Mutational analysis of a nanobody designed against a DUF3870 domain-containing protein

The target was a DUF3870 domain-containing protein from unclassified Candidatus Frackibacter.

Target sequence: MKRTIFFTSYAKLPSNTTANNLYDVLACVVEVEKETGVIVDADCTLATELSRDFVKRLLKGYNLLNDFPEVINEIEERYCGNADKALITAVKKISAQYQSYISN

Starting nanobody, numbered sequentially along the chain: QVQLVESGGGLAKPGGSLRLSCVATGTLFFVVDNGWYRQAPGKDRELVAEIDNFGVTNYADSVKGRFTISRDDAKNAVYLQMSDLKSEDTAVYYCNIEDLVYIGSRLKITDYWGQGTRVTVSS

Modelled complex:
């Protein structure tokens, strides 16, 4: 069984408030095969089970190093929700975390 | 209740160096992101540098290679080392700290901002 690493990222969700000091958060998590960068599982704090399952299906199987632009394109084309930019931000952060992890 | 105290700004000549410091007073729970932003007269506030809780940094193109952001979680502090300063770096610099908290059962980020420290680079 190949070892996996767990990464978590956080992104601010859009806000209608005029006070900029408190924000709802999108948390995203991925389980990544350590040596390959392949996402074996993913989850997030979107409100509906369908949305969480859709994001999981979008991410699972992609390689954080080699497939990253394709994942971003898939989100932009297929996730037509208000959290699309937050999701992209969260995935970019996870990719950067994995790259930092393997470089050390 | 949390307040950010910025220091290290001032007057510099082109090619010079300054080190900005930002220290939080009060209780922070889990700092996910730290950043330095700047606002020059007549312009919008822009991101200069940020660093996350994993140590991953991001820099504006205009400062890459010249500025270095760092954080010290034990002191609730974030720093910006500025080198090779240019006149276009003249601005008010603002510290930002993003603290992750539960409010009730909901996960939130509280944004804290400093009052700003002025950096002037003049020939």
């Amino acid at each position: 069984m190949k070892r996996t690493i767990f990464f978590t990222s956080y992104a601010k969700l859009p806000s209608n408030t005029t006070a900029n000091n408190l924000y709802d958060v999108l948390a995203c998590v991925v389980e990544v095969e350590k040596e390959t960068g392949v996402i074996v599982d993913a989850d997030c704090t979107l409100a509906t089970e369908l949305s969480r399952d859709f994001v999981k299906r979008l991410l699972k199987g992609y390689n954080l190093l080699n497939d990253f632009p394709e994942v971003i394109n898939e989100i932009e084309e297929r996730y037509c929700g208000n959290a699309d930019k937050a999701l992209i931000t969260a995935v970019k952060k996870i990719s950067a975390q994995y790259q930092s992890y393997i470089s050390n | 209740q949390v307040q950010l105290v910025e220091s290290g700004g001032g007057l510099a000549k082109p090619g010079g160096s300054l080190r900005l410091s930002c220290v939080a007073t009060g209780t922070l729970f889990f700092v996910v992101d730290n950043g330095w932003y700047r606002q020059a007269p007549g312009k919008d506030r822009e991101l200069v540098a940020e660093i996350d809780n994993f140590g991953v940094t991001n820099y504006a193109d205009s400062v890459k290679g010249r500025f270095t952001i760092s954080r010290d979680d034990a002191k609730n502090a974030v720093y910006l080392q500025m080198s090779d300063l240019k006149s276009e770096d003249t601005a008010v610099y603002y510290c930002n700290i993003e603290d992750l908290v539960y409010i009730g059962s909901r996960l939130k980020i509280t944004d804290y901002w400093g009052q700003g420290t002025r950096v002037t680079v003049s020939s």

All structures and binding outcomes described here were computed, not measured.

1. For R106G, the predicted effect on binding was neutral. Arg106, in the binder's CDR3 loop, had formed a salt bridge with target Asp24, whereas glycine made no stable contact. The bridge appeared dispensable, perhaps because binder Lys108 also paired with Asp24. The starting design remained the parent sequence.

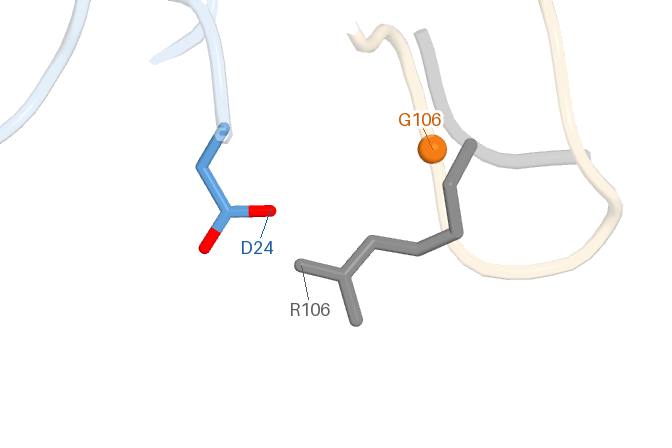
R106G beside target Asp24, with the old side chain in gray, the new one in orange and target residues in blue. Dashes in these pictures mark polar contacts in a single prediction; the discussion ignores those that don't recur across predictions.

2. The K108V mutant's modelled grip on the target was neither tighter nor looser than before. Valine at this CDR3 position lost the salt bridge to target Asp24 but still packed against Leu22 and Tyr23, suggesting that this charge pair was also individually expendable. The mutation was not kept.

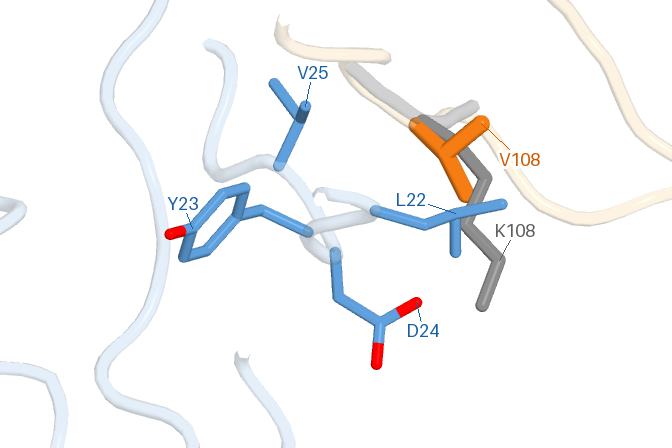
K108V with target Leu22, Tyr23, Asp24 and Val25.

3. With V56A in place, the binder was predicted to bind better. Like valine, alanine at this CDR2 position lay against Ala96 and Gln97 on a target helix, and binder Asp52 gained a hydrogen bond to that glutamine. The smaller side chain may have let the loop settle more comfortably on the helix. This mutant became the parent sequence.

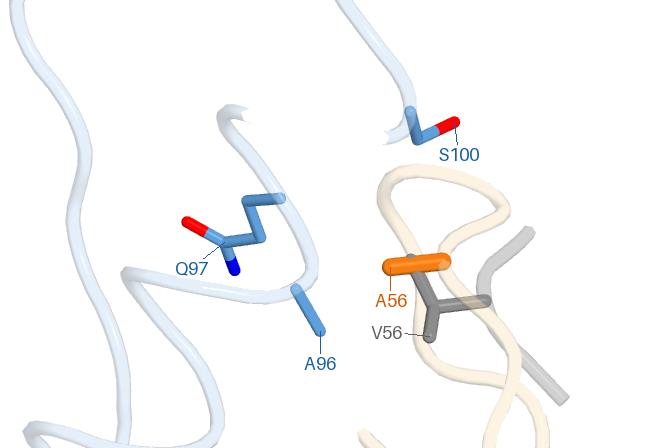
V56A with target Ala96, Gln97 and Ser100.

4. For L100W, the computed verdict on binding was strongly unfavorable. Leu100 in CDR3 had contacted target strand residues Tyr10 and Val25, but tryptophan retained only Tyr10. Packing was also lost between binder Leu107 and target Tyr10, and between binder Asp111 and target Tyr23. The indole ring was probably too bulky for this site.

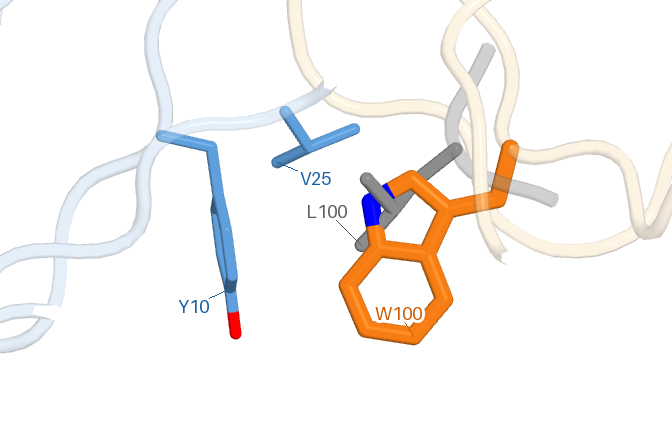
L100W with target Tyr10 and Val25.

5. The I109T mutant's predicted grip was looser than that of the parent sequence. Threonine preserved this CDR3 position's packing against target Lys12 and Val25 and its backbone hydrogen bond with Tyr23. It also packed against that tyrosine, which binder Asp111 ceased to do, while binder Leu107 gained a backbone hydrogen bond with target Val25. These contacts did not explain the decline, although partly burying a polar hydroxyl could have been costly.

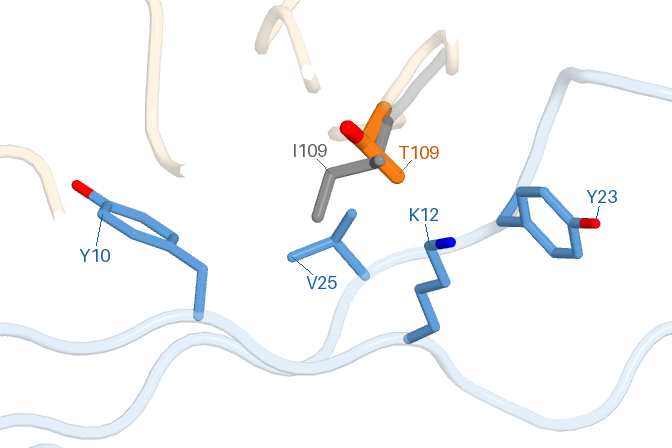
I109T with target Tyr10, Lys12, Tyr23 and Val25.

6. With A56D in place, the binder was expected to bind far worse. It adopted a different pose, in which Asp56 formed a salt bridge with target Lys85 in place of alanine's contacts with Ala96 and Gln97. A carboxylate was presumably poorly tolerated at the original site against the helix.

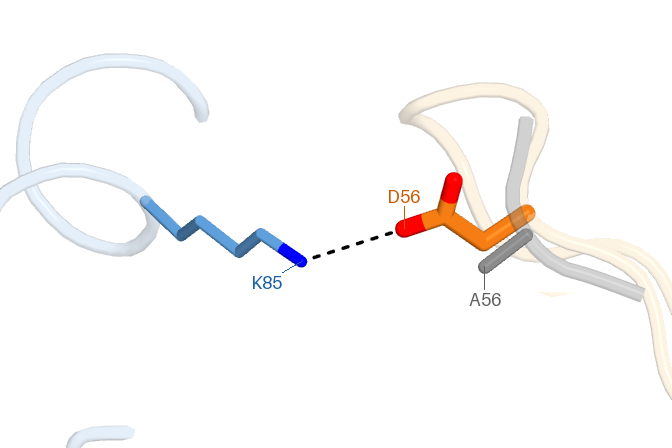
A56D with target Lys85, the old binder superimposed on the new pose.

7. For D52L+D111E, the predicted effect on binding was favorable. In CDR2, Leu52 exchanged aspartate's hydrogen bond to target Gln97 for packing against Lys93. In CDR3, Glu111 preserved the salt bridge to target Lys12, the backbone pairing with Asn21 and the packing against Tyr23. It added packing against Lys12 and hydrogen bonds to Asn21 and Tyr23, plausibly through its longer reach. Elsewhere, binder Glu98 gained a salt bridge to target Lys93 and binder Ile109 reached target Ala11, while binder Phe54 lost its packing against target Phe7 and Gln97. Neither mutation could be credited separately, and both joined V56A in the parent sequence.

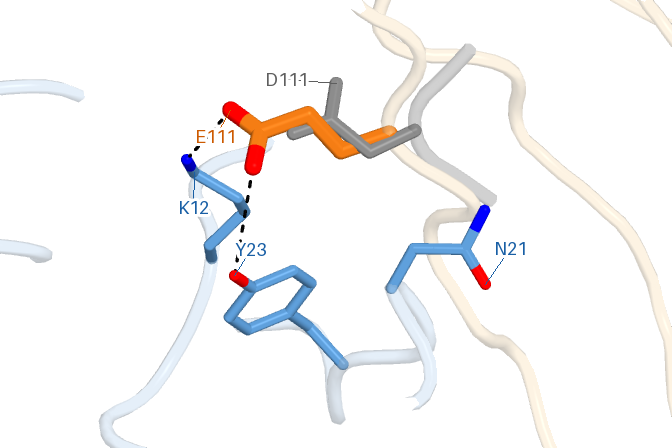
D111E with target Lys12, Asn21 and Tyr23.

8. The V31I mutant's modelled hold on the target was weaker than before. Neither side chain at this CDR1 position made a lasting target contact, so the effect was probably indirect. Binder Val32 and Ala56 lost their contacts with target Tyr10 and Gln97, respectively, although binder Phe54 regained the glutamine.

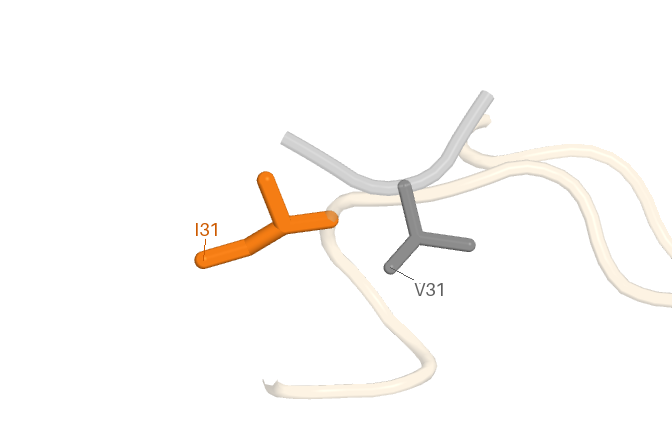
V31I, the old binder superimposed on the new pose, with no target residue close enough to draw.

9. With F54S+L107P in place, the binder was predicted to bind worse. Position 54 in CDR2 only grazed target Gln97 with either side chain. Leu107 in CDR3 had packed against target Tyr10 and Val25, whereas proline scarcely reached Val25. Binder Val32 also lost target Tyr10, which binder Ile109 picked up, and binder Leu100 lost target Val25. The contacts pointed toward the proline, but this mutant did not isolate it.

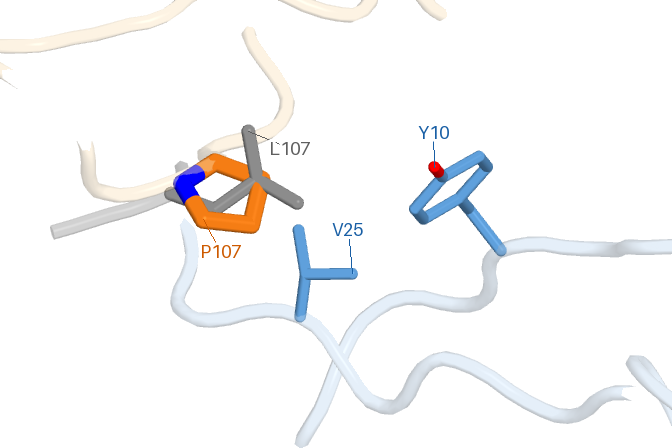
L107P with target Tyr10 and Val25.

10. For D33Y, the computed verdict was strongly unfavorable. Asp33 in CDR1 had formed a salt bridge with target Lys93. Tyrosine instead lay against target Tyr10, and the binder's pose changed. The charge pair may have helped to orient the binder, although the ring's bulk could also have contributed.

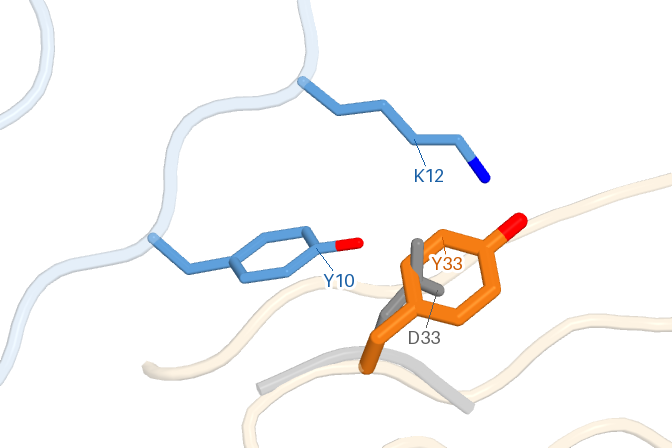
D33Y with target Tyr10 and Lys12, the old binder superimposed on the new pose.

11. The A56H+K108W mutant's predicted grip was looser than before. Binder His56 contacted target Ala96 rather than Gln97, and binder Trp108 packed along target Leu22, Tyr23 and Asp24 without lysine's salt bridge. Binder Phe54 gained packing on the target helix, but binder Glu98 lost its bridge to target Lys93, and binder Val32 and Glu111 no longer packed against target Tyr10 and Lys12, respectively. Added bulk at either site may have disturbed the wider interface.

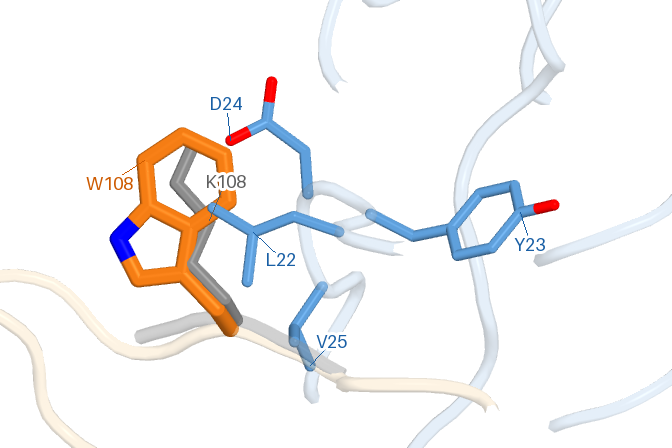
K108W with target Leu22, Tyr23, Asp24 and Val25.

12. With L107F in place, the binder was expected to bind far worse. Phenylalanine lost leucine's contact with target Tyr10 and only brushed Val25, although binder Lys108 gained packing against target Tyr23. Hydrophobicity alone thus seemed insufficient, with the flat ring fitting less well than branched leucine.

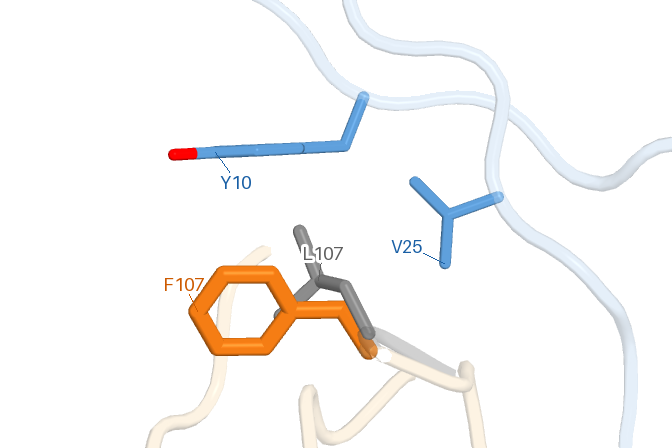
L107F with target Tyr10 and Val25.

13. For I109T+Y112R, the predicted effect was strongly unfavorable. In the parent's CDR3, Ile109 had packed against target Ala11, Lys12 and Val25 and paired with the backbone of Tyr23, while binder Tyr112 had no stable contact. The mutant could not be placed reliably on the target, so its contacts were unknown. I109T alone had been unfavorable in an earlier parent, but the arginine's share was unresolved.

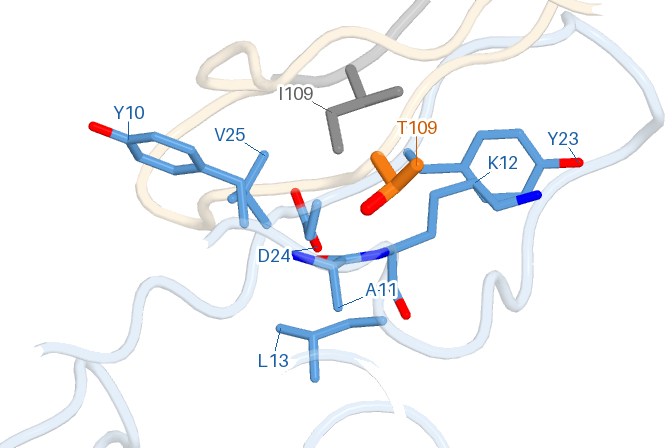
I109T with target residues including Ala11, Lys12, Tyr23 and Val25, the mutant superimposed on the earlier design's pose.

14. The T110H mutant's modelled grip was looser than that of the parent sequence. Thr110 in CDR3 had only skimmed target Asn21 and Leu22. Histidine packed against both, but binder Leu100 lost target Val25, suggesting that contact with the target loop came at the expense of the fit on the strand.

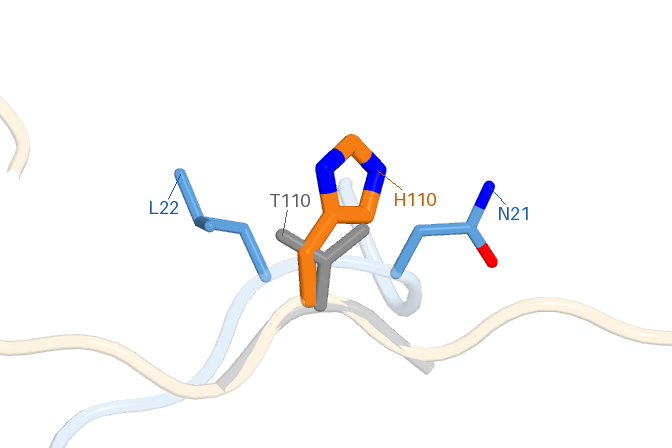
T110H with target Asn21 and Leu22.

15. With A56V+L107P in place, the binder was predicted to bind worse. Restoring valine extended position 56's contacts from target Gln97 to Ala96 and Ser100 as well. Proline again gave up target Tyr10 and nearly all contact with Val25, which binder Leu100 also lost. Broader contact on the helix apparently did not compensate, though the two effects were not separated.

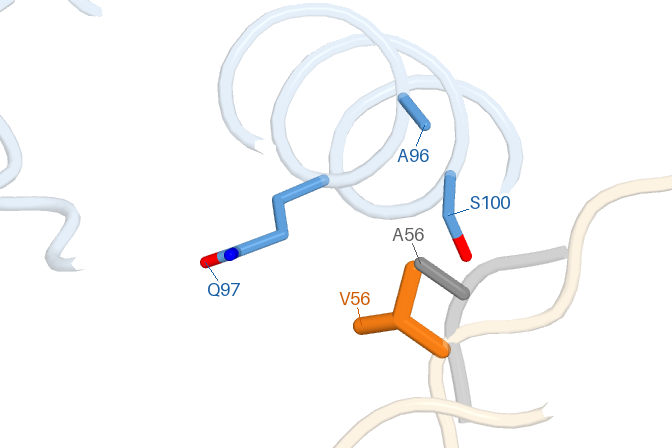
A56V with target Ala96, Gln97 and Ser100.

16. For D33S+L107V, the computed verdict was strongly unfavorable. Binder Ser33 lost the salt bridge to target Lys93 and formed nothing stable in its place. The shorter binder Val107 missed target Tyr10 and hardly reached Val25. Binder Ile109 also lost target Ala11, while binder Lys108 gained target Tyr23. Either mutation, or both, could have caused the decline.

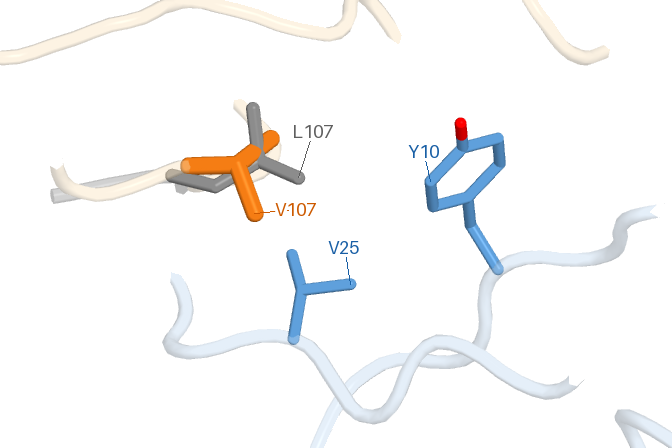
L107V with target Tyr10 and Val25.

17. The L100G mutant's predicted grip was far looser than before. Glycine retained none of leucine's packing against target Tyr10 and Val25, and binder Ile103 and Ile109 lost target Leu22 and Ala11, respectively. It probably left a cavity and made CDR3 more flexible. Together with L100W, this suggested a need for a medium-sized hydrophobic side chain.

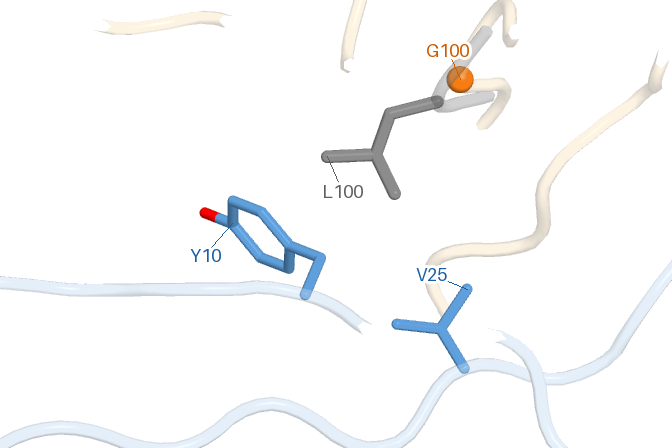
L100G with target Tyr10 and Val25.

18. With L107P alone in place, the binder was expected to bind worse. Leucine's packing against target Tyr10 and Val25 shrank to a marginal contact with Val25, and binder Ile109 lost target Ala11. Binder Phe54 gained packing against target Gln97, as did binder Lys108 against target Tyr23 and Asp24. Proline therefore sufficed for a decline like those in mutants 9 and 15, probably through lost packing and a constrained backbone.

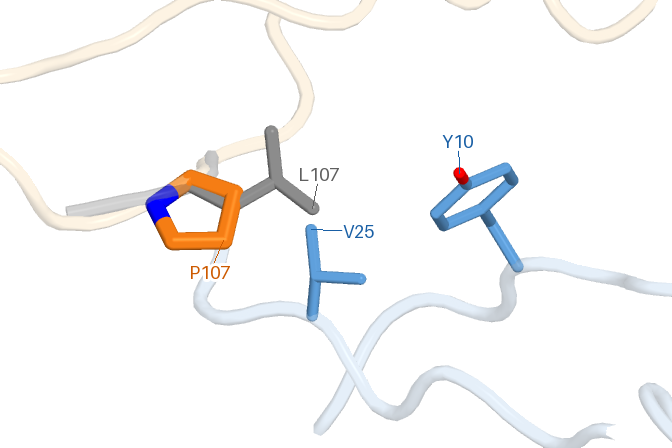
L107P with target Tyr10 and Val25.

The best design overall was mutant 7, which carried V56A+D52L+D111E. It was predicted to bind better than the starting design, and its interface was modelled with moderate confidence.

Final sequence: QVQLVESGGGLAKPGGSLRLSCVATGTLFFVVDNGWYRQAPGKDRELVAEILNFGATNYADSVKGRFTISRDDAKNAVYLQMSDLKSEDTAVYYCNIEDLVYIGSRLKITEYWGQGTRVTVSS

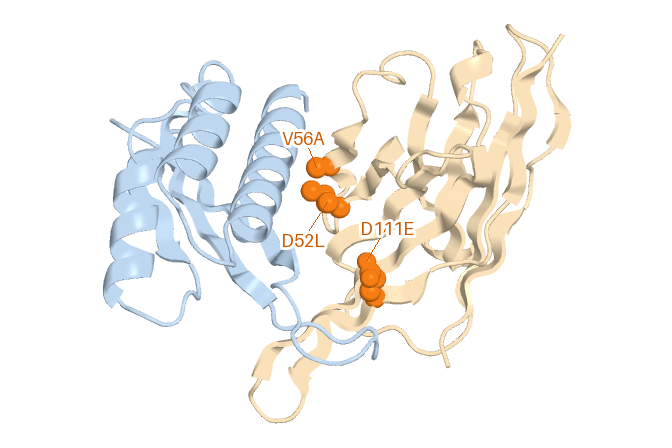
The whole final complex, with the target in pale blue, the binder in pale orange and the side chains changed by D52L, V56A and D111E as orange spheres.

Overall, the predictions favored aliphatic CDR3 side chains against the target strands around Tyr10 and Val25: leucine at binder positions 100 and 107, and isoleucine at 109. They also favored acidic residues facing the target's lysines, with binder Asp33 at Lys93, binder Glu111 at Lys12 and binder Glu98, which was never mutated, at both. Backbone hydrogen bonds tied binder positions 109 and 111 to target Tyr23 and Asn21. Against the target helix, a small alanine was preferred at binder position 56, while binder Leu52 and Glu111 were supported only as a pair.

The salt bridges from binder Arg106 and Lys108 to target Asp24 each appeared dispensable in the starting design. The predictions argued against resizing or reshaping the leucines at binder positions 100 and 107, making 109 polar, removing the acid at 33, placing one at 56, or enlarging 31 or 110.